# Tuning a minibinder against a bacterial cyclic nucleotide-binding protein

The target is a bacterial protein containing a cyclic nucleotide-binding domain, and the sequence used here may be just one domain of it. The binding site pairs an exposed strand edge with a helix near the C-terminus that displays a row of hydrophobic side chains.

Target sequence: MVSIEWLKETELFKGLKEDQLKTLLLLSAAQSFPEGKTIFNQGGEAAHLYILIQGSVDLTVKAQEQIDFMTSKIEKEGAVFGTAALMESYRYNVTATCLKPSKVLIIEADPLRRAMEKDPEMGMEVMRKLATIYFNRLNELRSGVSNLLKIFKIKMP

Starting minibinder, 66 residues: HNPNAYFRVRIRKGEWTIIVYIDRKGNLVVYIEKNGKLVAEKKPGELSEEQRQDVIDAFEEVEKSQ

The structures and binding effects described here all come from computation, and none is an experimental measurement.

The binder's first strand forms backbone hydrogen bonds with target Gln66, Asp68 and Met70, while its sheet and helix cradle the target helix from Leu141 to Lys153. Each mutant is compared with the parent sequence, meaning the best design so far.

## The binder's helix, ends and pairing strand

The Ala58→Met mutant's affinity is estimated to be close to that of the parent sequence. Alanine at this binder helix position already rests against target Ile67, and the longer methionine finds no additional partner.

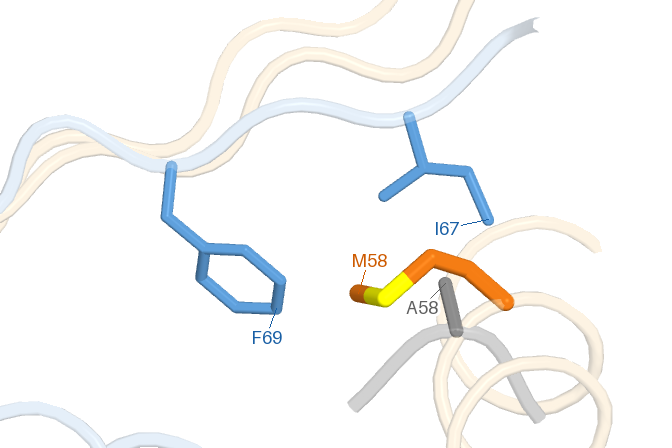
Ala58→Met, with the old side chain in gray, the new one in orange, and target Ile67 and Phe69 in blue. The close-ups each come from a single predicted structure, whose polar contacts are dashed; a bond that most other predictions lack is treated as absent in the text.

Versus the parent sequence, Gln66→Tyr is predicted to bind equally well. At the binder's C-terminus, glutamine lies against target Leu141, and tyrosine extends that contact to Arg142 and Val145. Touching more of the target does not automatically help.

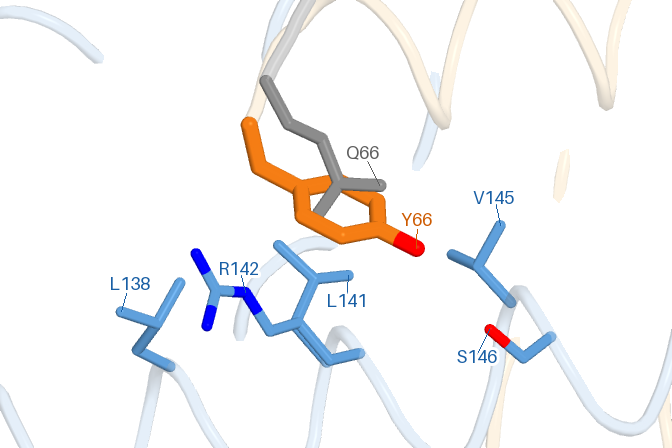
Gln66→Tyr beside target Leu141, Arg142 and Val145.

When Asn2→Lys is introduced, modelled binding holds steady. The binder's N-terminal loop gives up a hydrogen bond to target Glu140, and lysine, despite its complementary charge, settles on no partner.

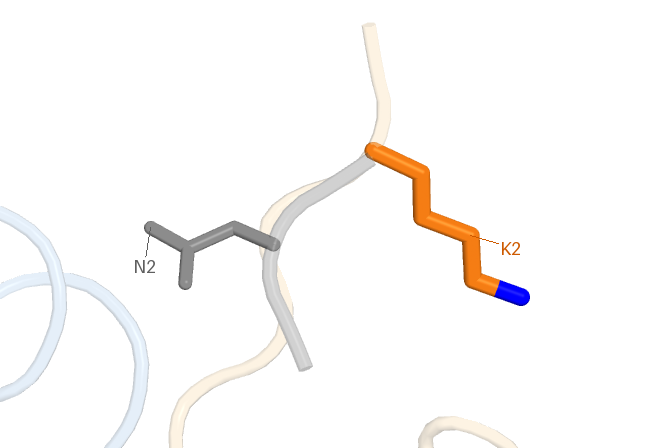
Asn2→Lys, with the old binder overlaid on the new pose and no target residue close enough to draw.

Ile56→Val, in the binder helix, has no expected effect on affinity. Valine is one carbon smaller but still meets target Phe152 and Lys153, so that carbon appears dispensable.

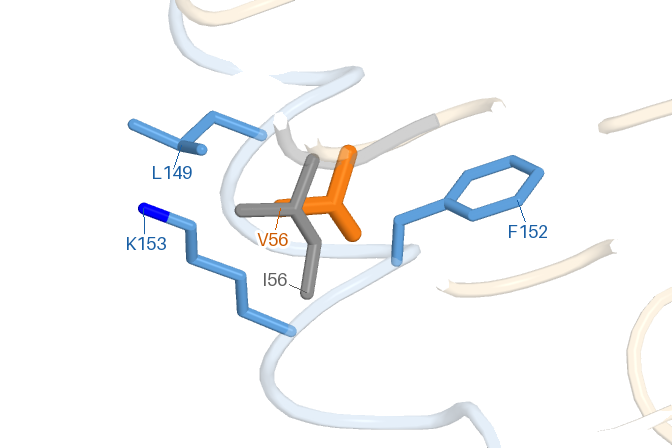
Ile56→Val near target Leu149, Phe152 and Lys153.

The Arg12→Phe mutant's estimated affinity is about that of the parent sequence. This first-strand position loses a hydrogen bond to the backbone of target Glu65 but keeps its packing and backbone pairing with target Gln66. Strand pairing runs through the main chain, which may explain why such different side chains both serve.

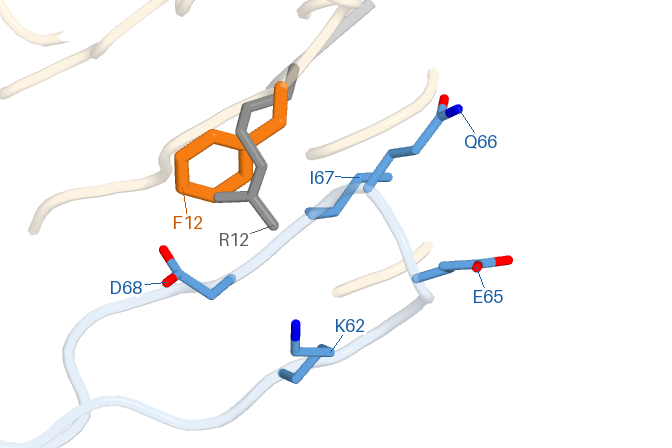
Arg12→Phe alongside target Glu65, Gln66 and Asp68.

Compared with the parent sequence, Val62→Glu is computed to bind about as well. This helix position stays against target Phe69 and lets go of Val145. Elsewhere, binder Arg24 gains a salt bridge to target Glu140, so gains and losses may offset each other.

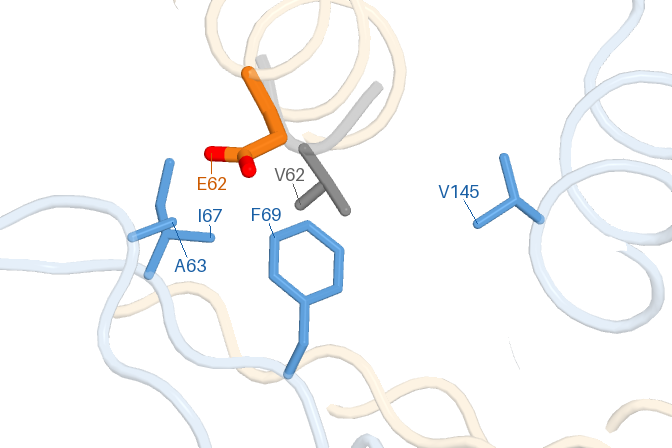
Val62→Glu among target Ile67, Phe69 and Val145.

When Ser65→Val is placed at the end of the binder helix, predicted binding stays level. Serine only grazes target Ala63 and Phe69, whereas valine nestles against both. The added hydrophobic contact brings no evident reward.

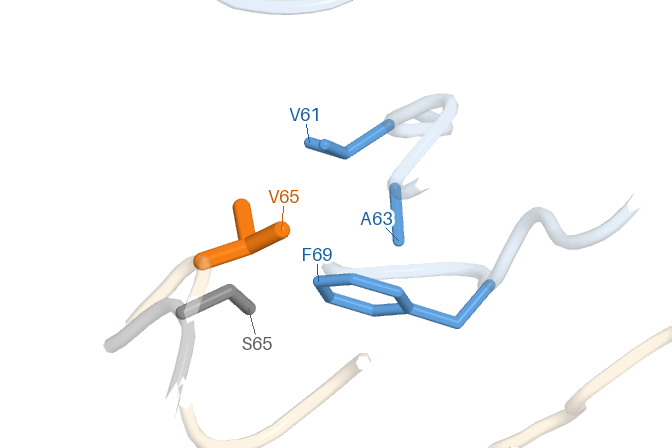
Ser65→Val facing target Val61, Ala63 and Phe69.

No effect on affinity is expected from Tyr6→Leu. In the binder's first strand, tyrosine lies against target Met70 and Lys73 and hydrogen-bonds to the lysine. Leucine has no hydroxyl to offer and leans on target Glu140 instead, apparently an even trade.

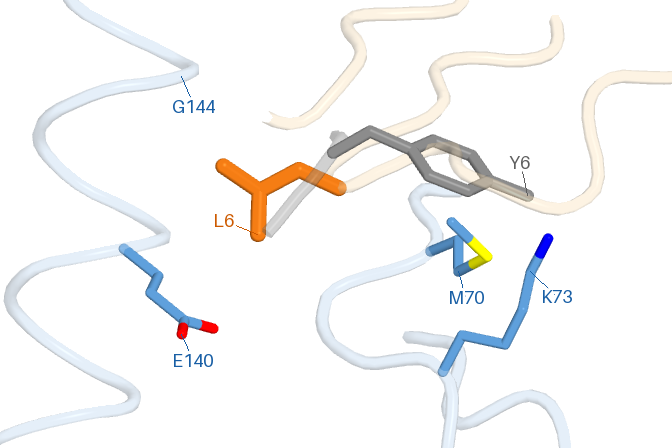
Tyr6→Leu with target Met70, Lys73, Glu140 and Gly144.

The Phe7→Lys mutant's affinity is estimated to be similar to the parent sequence's. That is surprising, since this first-strand ring sits among target Phe69, Met70, Leu141, Gly144, Val145 and Leu148, and lysine replaces all that packing with a hydrogen bond to the backbone of target Thr71. New polar contacts from binder Arg8 to target Thr60 and Asp68 may compensate, but the contacts do not fully explain the result.

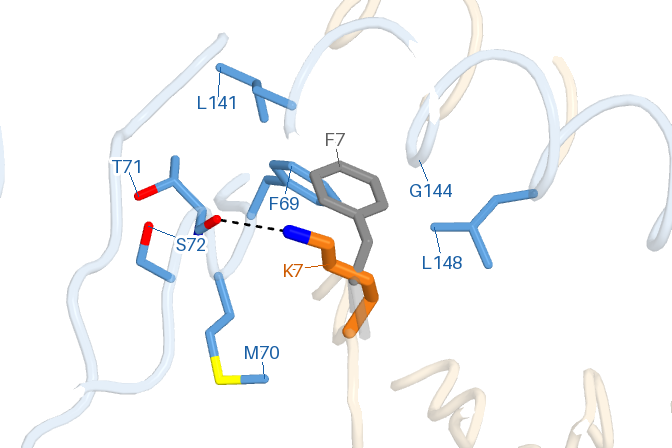
Phe7→Lys surrounded by target Phe69, Thr71, Leu141 and Leu148.

Against the parent sequence, Asn2→Ala is predicted to bind just as well. Alanine drops the N-terminal loop's hydrogen bond to target Glu140 and makes no lasting contact, again suggesting that the bond contributes little.

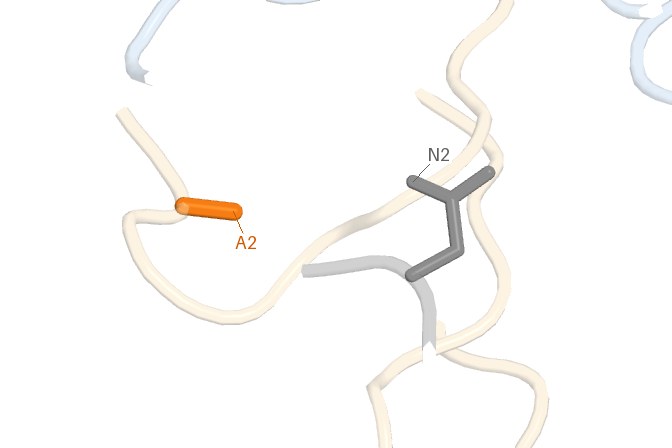
Asn2→Ala, with the old binder superimposed on the new pose and no target residue within drawing range.

With Asn2→His in place, computed binding is essentially unchanged. Histidine also loses the bond to target Glu140 and only brushes Lys73. None of the swaps so far is carried forward, so the parent sequence is still the starting design.

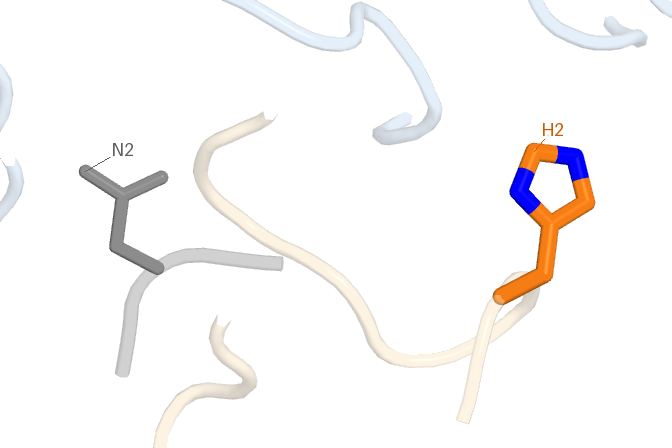
Asn2→His, with the old binder laid over the new pose and no target residue near enough to show.

## The helix face and the chain termini

The expected effect of Ser65→Ala on affinity is negligible. Serine's glancing contact with target Ala63 and Phe69 becomes a light touch on Ala63 alone. With serine, valine and alanine all faring alike, this end of the binder helix looks permissive.

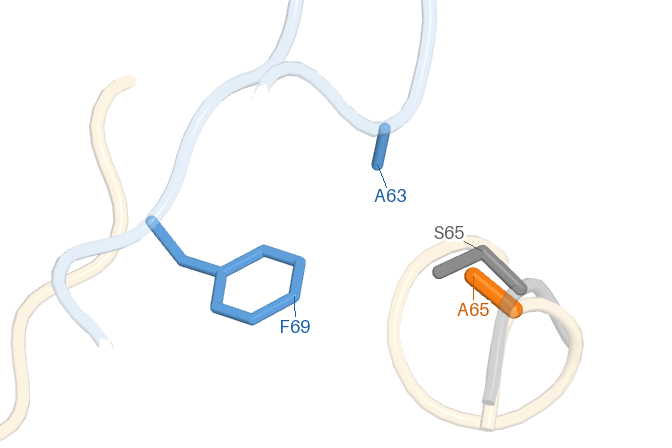
Ser65→Ala next to target Ala63 and Phe69.

The Phe59→Leu mutant's affinity is estimated to be far higher than that of the parent sequence. From the middle of the binder helix, both side chains press against target Leu148 and Leu149, so the direct partners do not explain the gain. The differences lie around them: binder Val20 now meets target Phe152 and binder Leu28 reaches target Leu148, although some packing on target Ile151 and Val145 is lost. Plausibly, leucine keeps the patch hydrophobic while removing a rigid ring, letting the target helix settle against the binder sheet. Leu59 joins the parent sequence.

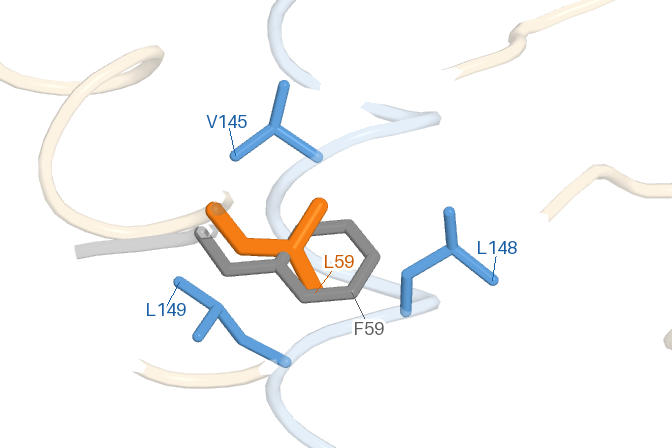
Phe59→Leu against target Val145, Leu148 and Leu149.

Versus this new parent sequence, Asn2→His is modelled to bind equally well. The asparagine now only skims target Glu140, and histidine holds no stable contact, so there seems to be little at stake. Binder Asn2 stays.

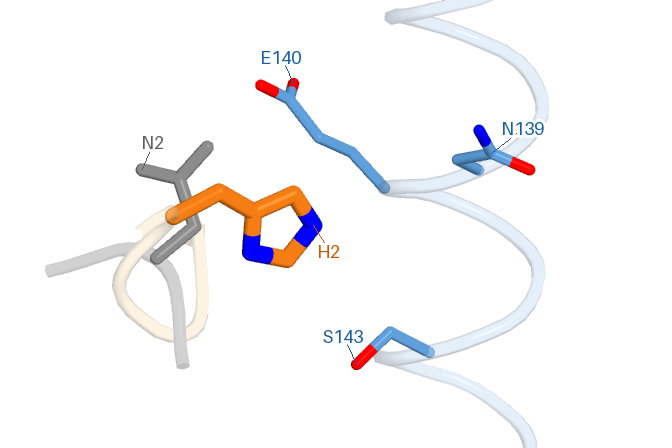
Asn2→His near target Asn139, Glu140 and Ser143.

When Gln66→Leu is introduced into the parent sequence, predicted binding improves. The binder's last residue keeps its contact with target Leu141 and adds Arg142, whose side chain has a hydrocarbon stretch that could suit leucine. Tyrosine reached both residues without benefit, however, so touching Arg142 cannot be the whole reason. Leucine's compact aliphatic shape may fit better, or the position may matter more now that binder Leu59 is present. Leu66 is carried forward.

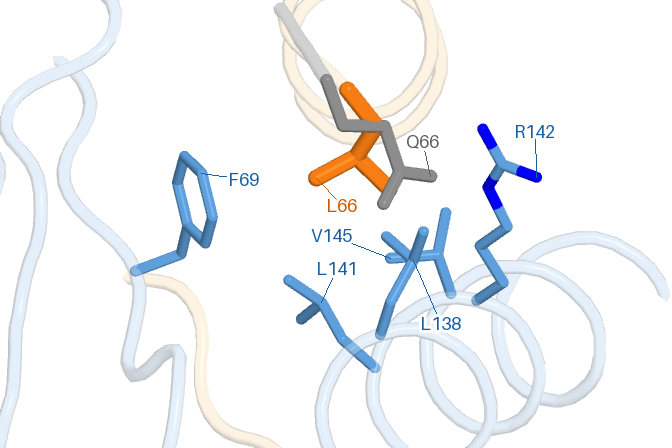
Gln66→Leu with target Phe69, Leu141, Arg142 and Val145.

## The binder's sheet

Ile11→Leu is expected to leave affinity about where it is. In the first strand, isoleucine makes only faint contact with target Gln66, while leucine rests on target Ile67. Moving the side chain's branch point changes its neighbour to no clear advantage, and the swap is not kept.

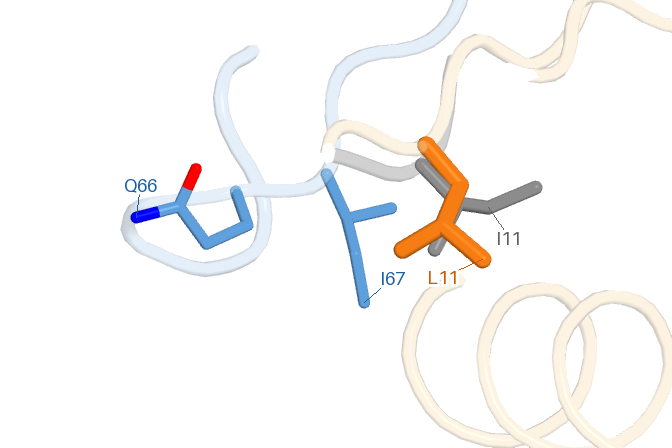
Ile11→Leu beside target Gln66 and Ile67.

The Leu28→Met mutant's estimated affinity is close to the parent sequence's. From the binder's third strand, both residues lie against target Leu148, Ile151 and Phe152. Methionine is more flexible but similar in bulk, and it seems to fill the space in much the same way. The parent sequence is unchanged.

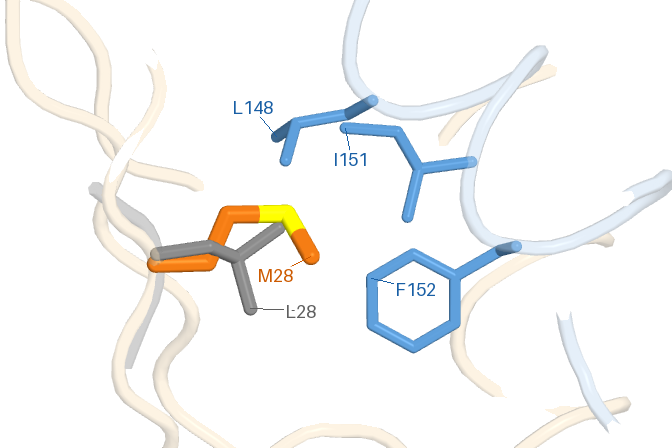
Leu28→Met facing target Leu148, Ile151 and Phe152.

Versus the parent sequence, Leu28→Ala is predicted to bind far better. Where leucine pressed on target Leu148, Ile151 and Phe152, alanine just grazes the first two. Other binder residues gain contacts, with Ile22 meeting target Asn147 and Pro44 meeting target Ile151. A reasonable inference is that leucine and methionine both act as spacers, and a small methyl group lets the surrounding surfaces fit together. Ala28 is kept.

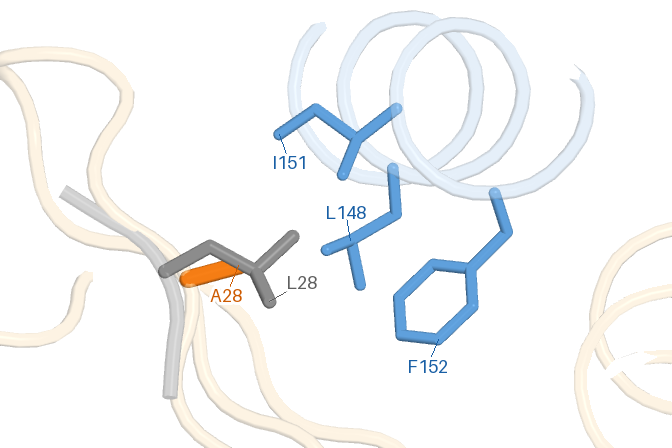
Leu28→Ala facing target Leu148, Ile151 and Phe152.

## What this target wants from a binder

The top-ranked design combines Phe59→Leu, Gln66→Leu and Leu28→Ala. It is predicted to bind far better than the start, and its interface is modelled with confidence.

Final sequence: HNPNAYFRVRIRKGEWTIIVYIDRKGNAVVYIEKNGKLVAEKKPGELSEEQRQDVIDALEEVEKSL

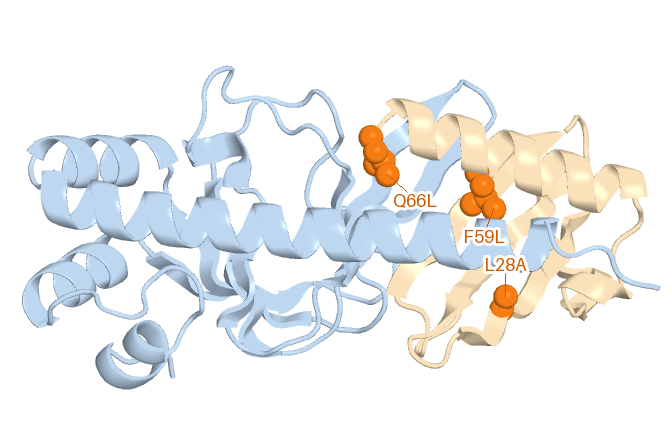
The final complex, with the target in pale blue, the binder in pale orange, and side chains that differ from the start as orange spheres.

The predictions favor a binder that pairs with the target's strand edge and offers its helix a hydrophobic cradle. Along the edge, binder Arg8, Arg10 and Arg12 make backbone hydrogen bonds to target Met70, Asp68 and Gln66, while their positive side chains form salt bridges with target Asp58 or Asp68. In the cradle, binder Phe7, Val20, Ile22 and Leu59 gather around target Leu148, and binder Val30, Leu47, Val55 and Ile56 help enclose target Phe152. Many of these positions were never varied, and Phe7 and Arg12 each tolerate a drastic swap, so a contact alone does not establish a requirement.

The clearest predicted preferences in the binder are for a small side chain at 28, leucine over phenylalanine at 59 and, to a lesser degree, leucine at 66. Positions 2, 6, 11, 56, 58, 62 and 65 are indifferent to the swaps tried. The models argue against bulk at 28, an aromatic ring at 59, and adding contacts at the rim for their own sake: both large predicted gains come from making a hydrophobic side chain smaller where it faces the target helix.